# Nanobody recognition of a charged β-sheet surface on a plant thioesterase

A surface that mixes hydrophobic and charged side chains poses a chemical problem: covering its nonpolar groups also draws water away from neighboring charges, which then need partners. Acyl-coenzyme A thioesterase 13 from flowering plants offered such a site, formed by β-strands and an adjoining loop.

Target sequence: MDQNEGGKPSMEKAKRSLELTDDESEAVSRLTVPPHRAGSGPSFYEYFALRGIRVDRVEPGLVFCTFKVPPHLSDRSGRLANGAIANLVDEVGGAVVHVEGLPMNVSVDMCISYMSTAKLHDELEITSRVLGQRGGYSGTIVLMRNKVTGEVIAEGRHSLFGRHASKL

Starting nanobody: QVQLVESGGGLVQAGDSLRLSCAASGRTDILFSMGWFRQAPGKERERVASIFVSDGKTDYADSVKGRFTISRDNAKRTLYLQMNTLKPEDTAVYYCAADDELLQSYWGQGTQVTVSS

Backbone model:
């Protein structure tokens, strides 16, 4: 009889999408996250996001990594989460700017094209390259692909800015 | 623009050797890495071997380690795959691939290798 009730775009749909169950929330609360002092190195967030990465090569303007997809970055479908991909683009793009000694106080823009998926235990190649630098701005590209098949998973463009950059 | 053309495929018997070639043309001076992939019928494409242009460091799939050797002749701009002790499971279309310094990828059309028992 009531055909108007089933699809209300409502609070309940949003809650089902975003809120944790009590058990899930408790599982997160049991994690020990030590306090972090700004500037003292990577925080728990970086540890969590980067677990499984290996830096294999550094060349002028280029960082080449491998990354084995871990269970804690898989989404509900068992695929590497799009947010985890975005964080890897952010971190590996930042790394190439860092190793070049270019300014990198903040991210300015990040654009990511998702072209395929990765599954738990897939080994990925993640390569970043400086595309250009002007004043305090650095532009990078990050390519993520399946090491075994060569299939492109995602490509990111990432620009960064720092106030104390060399003028070139 | 980089163009890659494979050659050297064919029909051989188990235990034989075969050498594949990949001629690269165009802006080959900006290549960062090159490699060979293969795809057997009904299977996903898989990496066979790769080589970094700057220092010649290589990487091999476990299934071919010790039997296959990737190499590059910079003067001729040619990538090679020496395949020794071939097995029927090596039967596939073999693709040459390259990445340039701007992370653009280039693929050849492939060459068939068939290993009969």
């Amino acid at each position: 009889m009531d055909q108007n009730e089933g699809g209300k775009p409502s609070m309940e749909k949003a809650k089902r999408s975003l809120e944790l169950t009590d058990d899930e929330s408790e599982a997160v609360s049991r994690l020990t996250v030590p306090p972090h002092r700004a500037g003292s190195g990577p925080s728990f967030y970086e540890y969590f996001a980067l677990r499984g990465i290996r830096v294999d090569r550094v060349e002028p303007g280029l960082v080449f990594c491998t990354f084995k997809v871990p269970p804690h970055l898989s989404d509900r479908s068992g695929r590497l989460a799009n947010g985890a991909i975005a964080n890897l683009v952010d971190e590996v793009g930042g790394a190439v700017v860092h190793v070049e000694g270019l300014p990198m106080n903040v991210s300015v823009d990040m654009c990511i094209s998702y072209m395929s998926t990765a599954k738990l235990h897939d080994e990925l190649e993640i390569t970043s390259r400086v595309l250009g630098q002007r004043g305090g701005y650095s532009g990078t590209i990050v390519l993520m692909r399946n090491k075994v098949t060569g299939e492109v998973i995602a490509e990111g463009r990432h620009s960064l800015f720092g106030r104390h950059a060399s003028k070139l | 623009q980089v163009q890659l053309v494979e050659s050297g495929g064919g029909l051989v018997q188990a235990g034989d050797s075969l050498r594949l070639s990949c001629a690269a043309s165009g802006r080959t001076d900006i290549l960062f890495s090159m490699g060979w992939f293969r795809q057997a019928p009904g299977k996903e494409r898989e990496r066979v071997a790769s080589i970094f242009v700057s220092d010649g460091k290589t990487d091999y799939a476990d299934s071919v380690k010790g039997r296959f050797t990737i190499s590059r002749d910079n003067a001729k701009r040619t990538l090679y795959l020496q395949m020794n002790t071939l097995k029927p499971e090596d039967t596939a279309v073999y693709y040459c691939a390259a990445d340039d310094e701007l992370l653009q990828s280039y693929w050849g059309q492939g060459t068939q290798v068939t290993v009969s028992s």

Residues are numbered sequentially along each chain, without an antibody numbering scheme. All structures and effects on binding came from computation, not experiment. Each trial made two mutations in the best nanobody so far, called the parent, so neither mutation's effect was isolated.

## 1. Phe52 and Asp99

Leucine in place of Phe52, with serine in place of Asp99, was predicted to weaken binding greatly. In the parent, Phe52 of CDR2 lay against target Arg57 and Phe64, while Asp99 of CDR3 formed a salt bridge with target Arg145. The variant had no reliable pose, perhaps because it gave up both an aromatic face and a complementary charge.

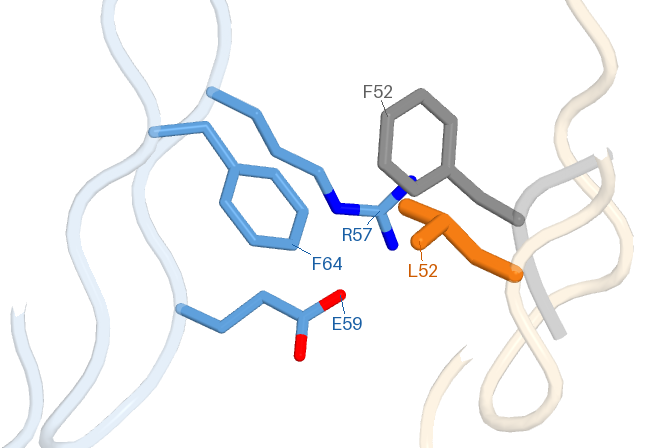
Leucine (orange) in place of Phe52 (gray), with target Arg57, Glu59 and Phe64 (blue). These views use one predicted model apiece and draw its polar contacts as dashes; the text counts only contacts that most of the models share.

## 2. Ser54 and Glu101

Glycine in place of Ser54 and leucine in place of Glu101 ranked far worse. Ser54 of CDR2 had hydrogen-bonded to target Glu59; Glu101 of CDR3 had held target Arg129 through packing, a salt bridge and a backbone hydrogen bond. Neither new residue offered a polar side chain, which may explain why no convincing complex emerged.

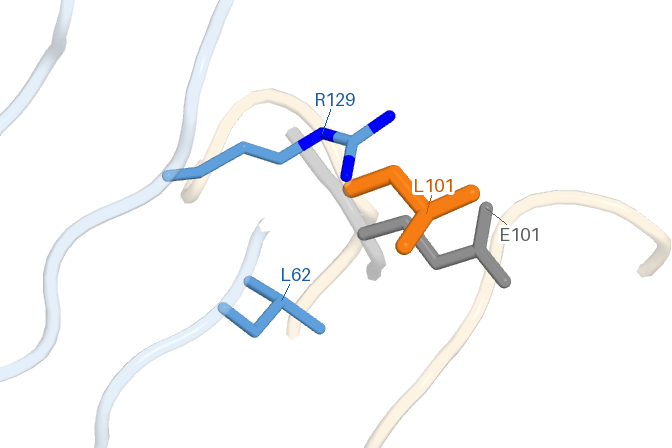
Leucine in place of Glu101, with target Leu62 and Arg129.

## 3. Glu101 and Ser105

Phenylalanine in place of Glu101, with aspartate in place of Ser105, was computed to be strongly unfavorable. Ser105 of CDR3 had hydrogen-bonded to target Arg145. Aspartate might have paired with that arginine, but phenylalanine could not balance the charge of target Arg129, and the binding geometry became uncertain.

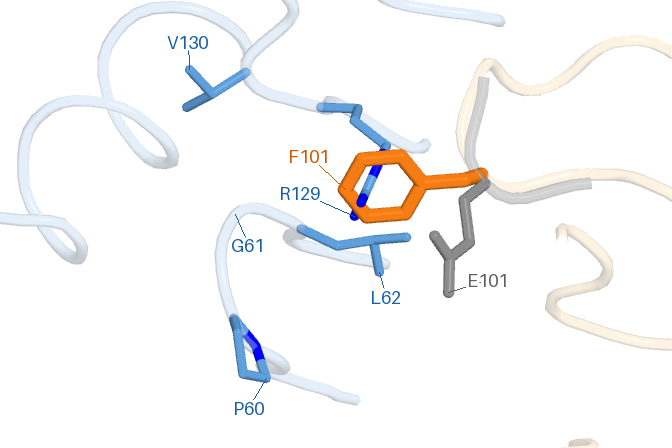
Phenylalanine in place of Glu101, overlaid on the parent's pose, with target Leu62 and Arg129.

## 4. Asp55 and Glu101

The variant with glutamate in place of Asp55 and tyrosine in place of Glu101 ranked much worse. Asp55 of CDR2 had formed a salt bridge with target Arg57. Glutamate kept the charge but lengthened its reach, while tyrosine removed the acid facing target Arg129. Either could have contributed to the unresolved pose.

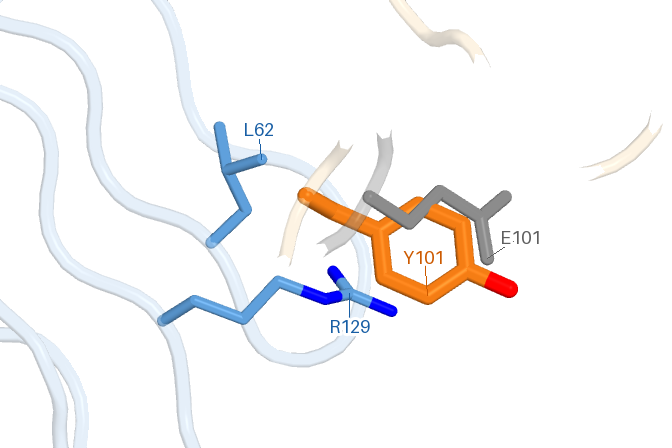
Tyrosine in place of Glu101, overlaid on the parent's pose, with target Leu62 and Arg129.

## 5. Asp55 and Leu102

Tyrosine in place of Asp55 and glutamate in place of Leu102 were together predicted to be highly deleterious. Leu102 of CDR3 had only grazed target Arg129, Leu131 and Ile141. No dependable pose remained; plausible costs were the missing charge opposite target Arg57 and a carboxylate near hydrophobic residues.

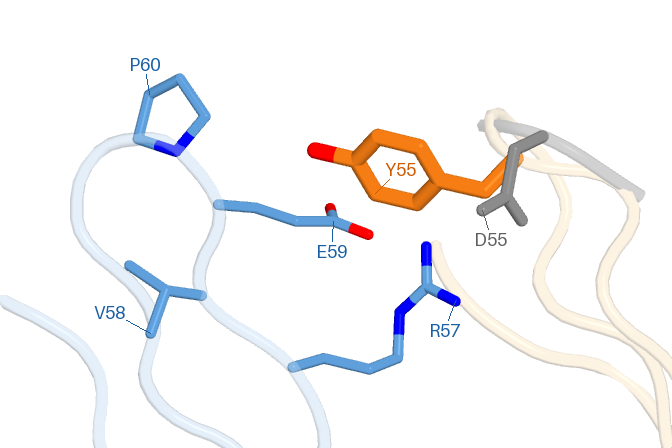
Tyrosine in place of Asp55, overlaid on the parent's pose, with target Arg57 and Glu59.

## 6. Phe32 and Phe52

Predicted binding weakened sharply with lysine in place of Phe32 and aspartate in place of Phe52. Phe32 of CDR1 had covered target Leu62 and Phe64, the latter shared with binder Phe52. Two charges probably made poor substitutes for rings on this nonpolar patch, and the variant could not be placed reliably.

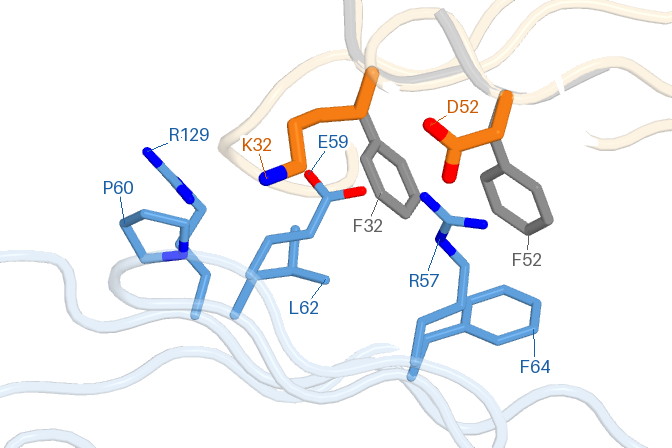
Lysine in place of Phe32 and aspartate in place of Phe52, overlaid on the parent's pose, with target Arg57, Leu62 and Phe64.

## 7. Asp55 and Glu101

Asparagine in place of Asp55, with tyrosine in place of Glu101, ranked far below the parent and left the pose in doubt. Asparagine preserved size but not charge, so neither salt bridge, to target Arg57 or Arg129, could persist. The similar outcome in trial 4 cast suspicion on the shared tyrosine without proving it responsible.

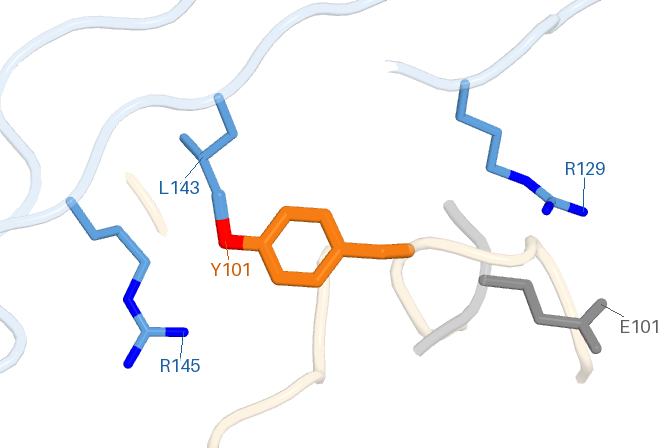
Tyrosine in place of Glu101, with target Arg129, Leu143 and Arg145.

## 8. Phe52 and Glu101

Glutamine in place of Phe52 and tryptophan in place of Glu101 were computed to be very unfavorable. A flexible amide succeeded the ring on target Arg57 and Phe64, and a bulky indole succeeded the acid beside target Arg129. No credible pose resulted, suggesting that an aromatic group at one position could not compensate for its loss at the other.

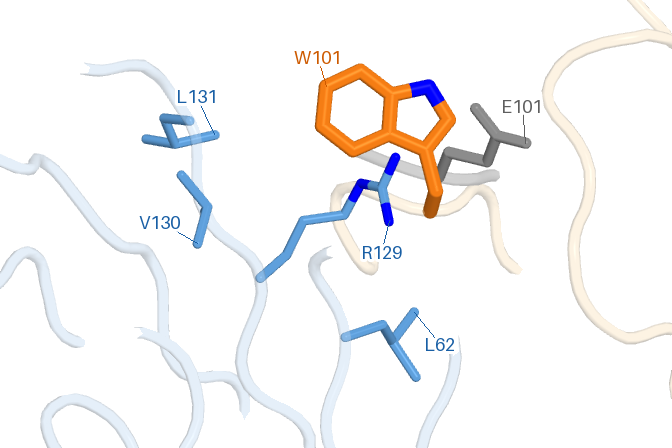
Tryptophan in place of Glu101, overlaid on the parent's pose, with target Arg129 and Leu131.

## 9. Phe52 and Leu102

With aspartate in place of Phe52 and tryptophan in place of Leu102, the nanobody ranked far worse. Aspartate might have attracted target Arg57 but offered little to target Phe64, and tryptophan added bulk where leucine had made only marginal contact. Without a trustworthy pose, these explanations remained tentative.

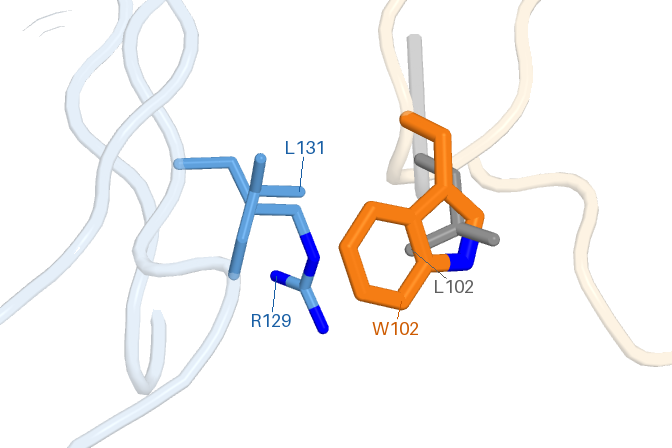
Tryptophan in place of Leu102, overlaid on the parent's pose, with target Arg129 and Leu131.

## 10. Asp55 and Leu103

Serine in place of Asp55, with asparagine in place of Leu103, was predicted to weaken binding severely. Leu103 of CDR3 had rested on target Thr127, Ile141 and Leu143. A polar amide presumably suited that patch poorly, while serine lacked the charge for target Arg57. The variant found no well-defined orientation.

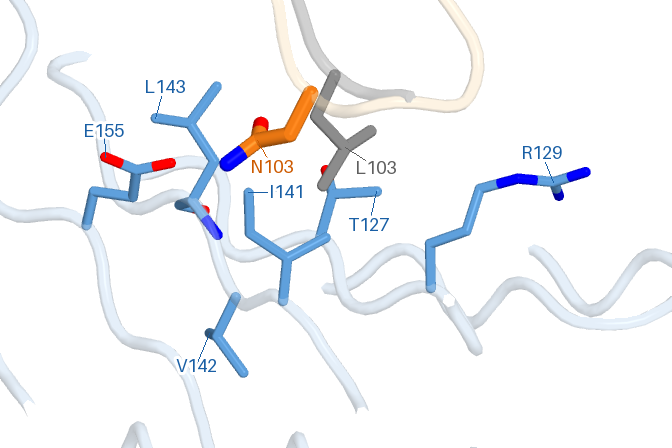
Asparagine in place of Leu103, overlaid on the parent's pose, with target Thr127, Ile141 and Leu143.

## 11. Phe32 and Asp99

Lysine in place of Phe32 and tyrosine in place of Asp99 were predicted to be strongly deleterious. The pose became unreliable, possibly because a charge succeeded the ring on target Leu62 and Phe64 while a ring succeeded the acid paired with target Arg145.

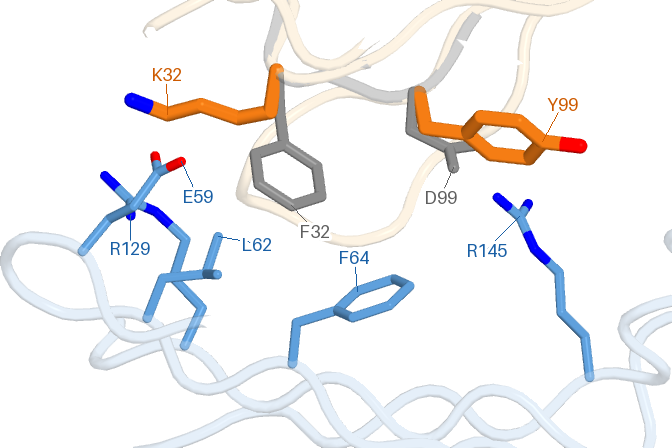
Lysine in place of Phe32 and tyrosine in place of Asp99, overlaid on the parent's pose, with target Leu62, Phe64 and Arg145.

## 12. Asp59 and Leu103

Tyrosine in place of Asp59, with tryptophan in place of Leu103, ranked much worse. Asp59 of CDR2 had formed a salt bridge with Lys147 in the target loop, which tyrosine could not reproduce. Tryptophan may also have been too large for leucine's seat on target Ile141 and Leu143, though no firm pose was available to show it.

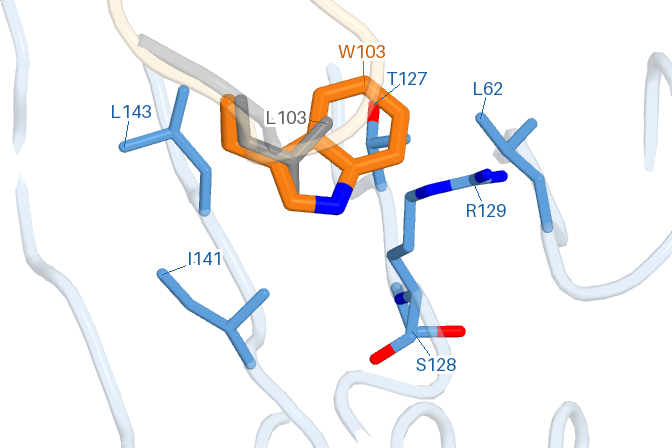
Tryptophan in place of Leu103, overlaid on the parent's pose, with target Thr127, Ile141 and Leu143.

## 13. Leu103 and Ser105

Glutamate in place of Leu103 and valine in place of Ser105 were computed to be highly unfavorable. The first would have brought charge onto a largely hydrophobic patch; the second removed the hydroxyl that bonded to target Arg145. Either mismatch could account for the absence of a settled pose.

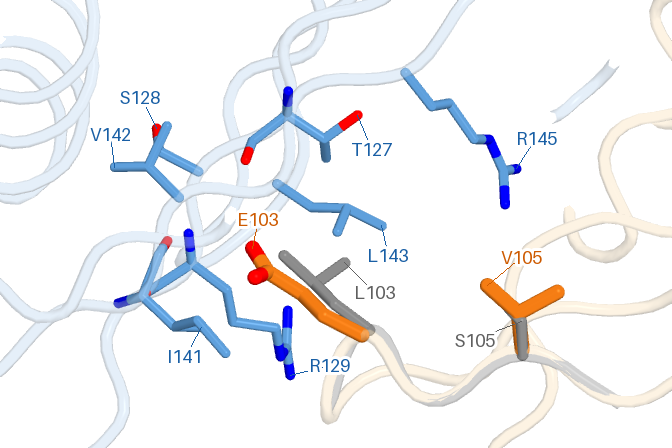
Glutamate in place of Leu103 and valine in place of Ser105, overlaid on the parent's pose, with target Ile141, Leu143 and Arg145.

## 14. Ser33 and Ser105

Arginine in place of Ser33, with threonine in place of Ser105, was predicted to strengthen binding. Ser33 of CDR1 had made no persistent contact, whereas arginine reached target Glu125 to form a salt bridge. Threonine retained a hydroxyl and the hydrogen bond to target Arg145. The new ion pair plausibly outweighed Arg33's proximity to the like-charged target Arg145 and the loss of binder Asp59's bridge to target Lys147. This variant became the parent.

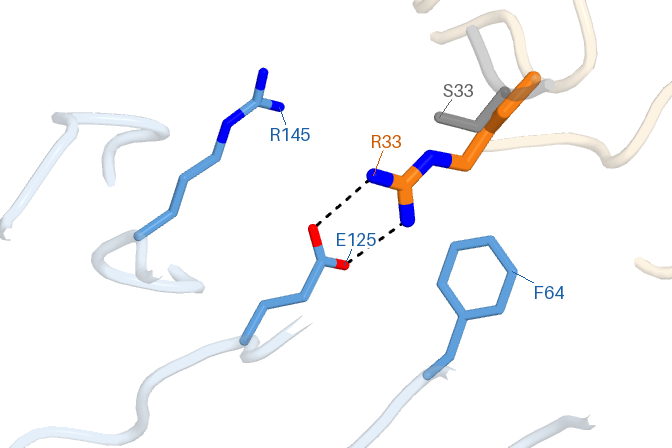
Arginine in place of Ser33, with target Phe64, Glu125 and Arg145.

## 15. Phe52 and Gln104

Tryptophan in place of Phe52 and arginine in place of Gln104 ranked better than the new parent. Tryptophan kept the packing on target Arg57 and Phe64, perhaps more effectively with its broader ring. Position 104 in CDR3 made no lasting contact before or after.

Elsewhere, binder Arg33 gained packing on target Phe64 as binder Phe32 lost it. Binder Asp59 recovered its bridge to target Lys147, although binder Arg47 now lay near that like charge. Binder Glu101 lost its bridge to target Arg129, so that ion pair appeared dispensable here. Both mutations were carried forward.

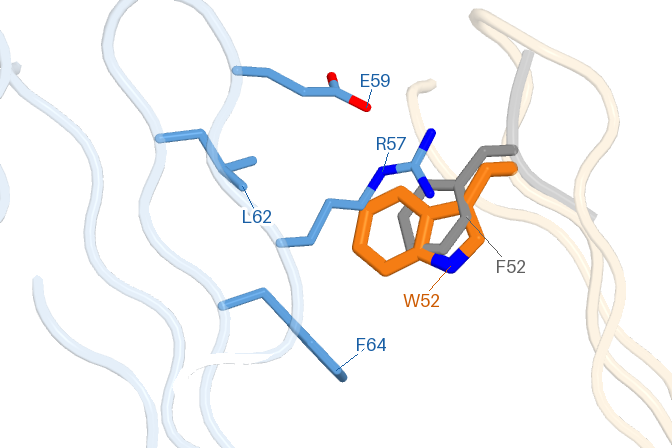
Tryptophan in place of Phe52, with target Arg57 and Phe64.

## 16. Lys57 and Leu103

Aspartate in place of Lys57, with tryptophan in place of Leu103, was predicted to weaken binding greatly. Binder Lys57 of CDR2 had only brushed target Arg57, and aspartate formed a salt bridge with it. However, where leucine had contacted target Thr127, Arg129, Ile141, Val142 and Leu143, tryptophan retained only Thr127 and Leu143. Framework Glu44 also lost contact with target Thr149. Poorer packing probably outweighed the added ion pair, consistent with trial 12, and the parent was retained.

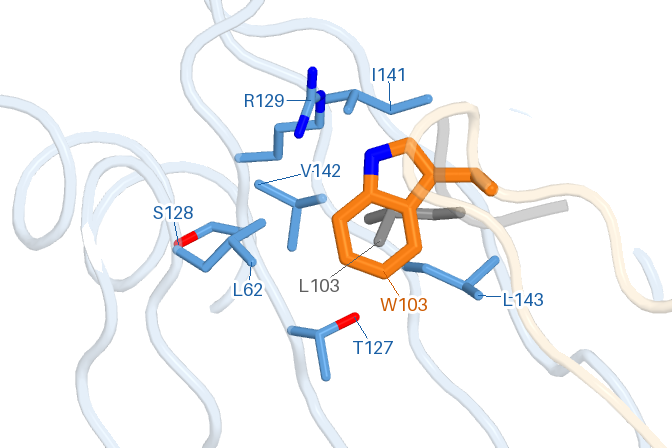
Tryptophan in place of Leu103, with target Thr127, Arg129, Ile141 and Leu143.

## What the target asked of a binder

The best design, from trial 15, carried Arg33, Trp52, Arg104 and Thr105. It ranked far better than the starting nanobody, with moderate confidence in its predicted interface.

Final sequence: QVQLVESGGGLVQAGDSLRLSCAASGRTDILFRMGWFRQAPGKERERVASIWVSDGKTDYADSVKGRFTISRDNAKRTLYLQMNTLKPEDTAVYYCAADDELLRTYWGQGTQVTVSS

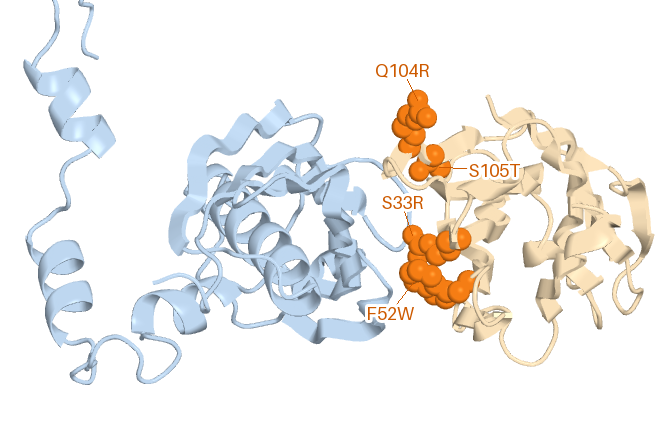
The final complex, with the target pale blue, the nanobody pale orange and side chains differing from the start as orange spheres.

The predictions favored aromatic residues at binder positions 32 and 52, over target Leu62, Phe64 and Arg57, and leucine at 103, against target Thr127, Ile141 and Leu143. Around this core they favored arginine at 33 for target Glu125, aspartates at 55, 59 and 99 for target Arg57, Lys147 and Arg145, and hydroxyls at 54 and 105 for target Glu59 and Arg145. Binder Glu101 kept a backbone hydrogen bond to target Arg129. Framework Phe37, Glu44, Arg45 and Arg47, never varied, held the target loop from Val148 to Gly150.

With the caution that every mutation was tested in a pair, the predictions argued against charge at binder position 32, nonaromatic residues at 52, polar or oversized side chains at 103, and hydrophobic or aromatic replacements for the interface acids.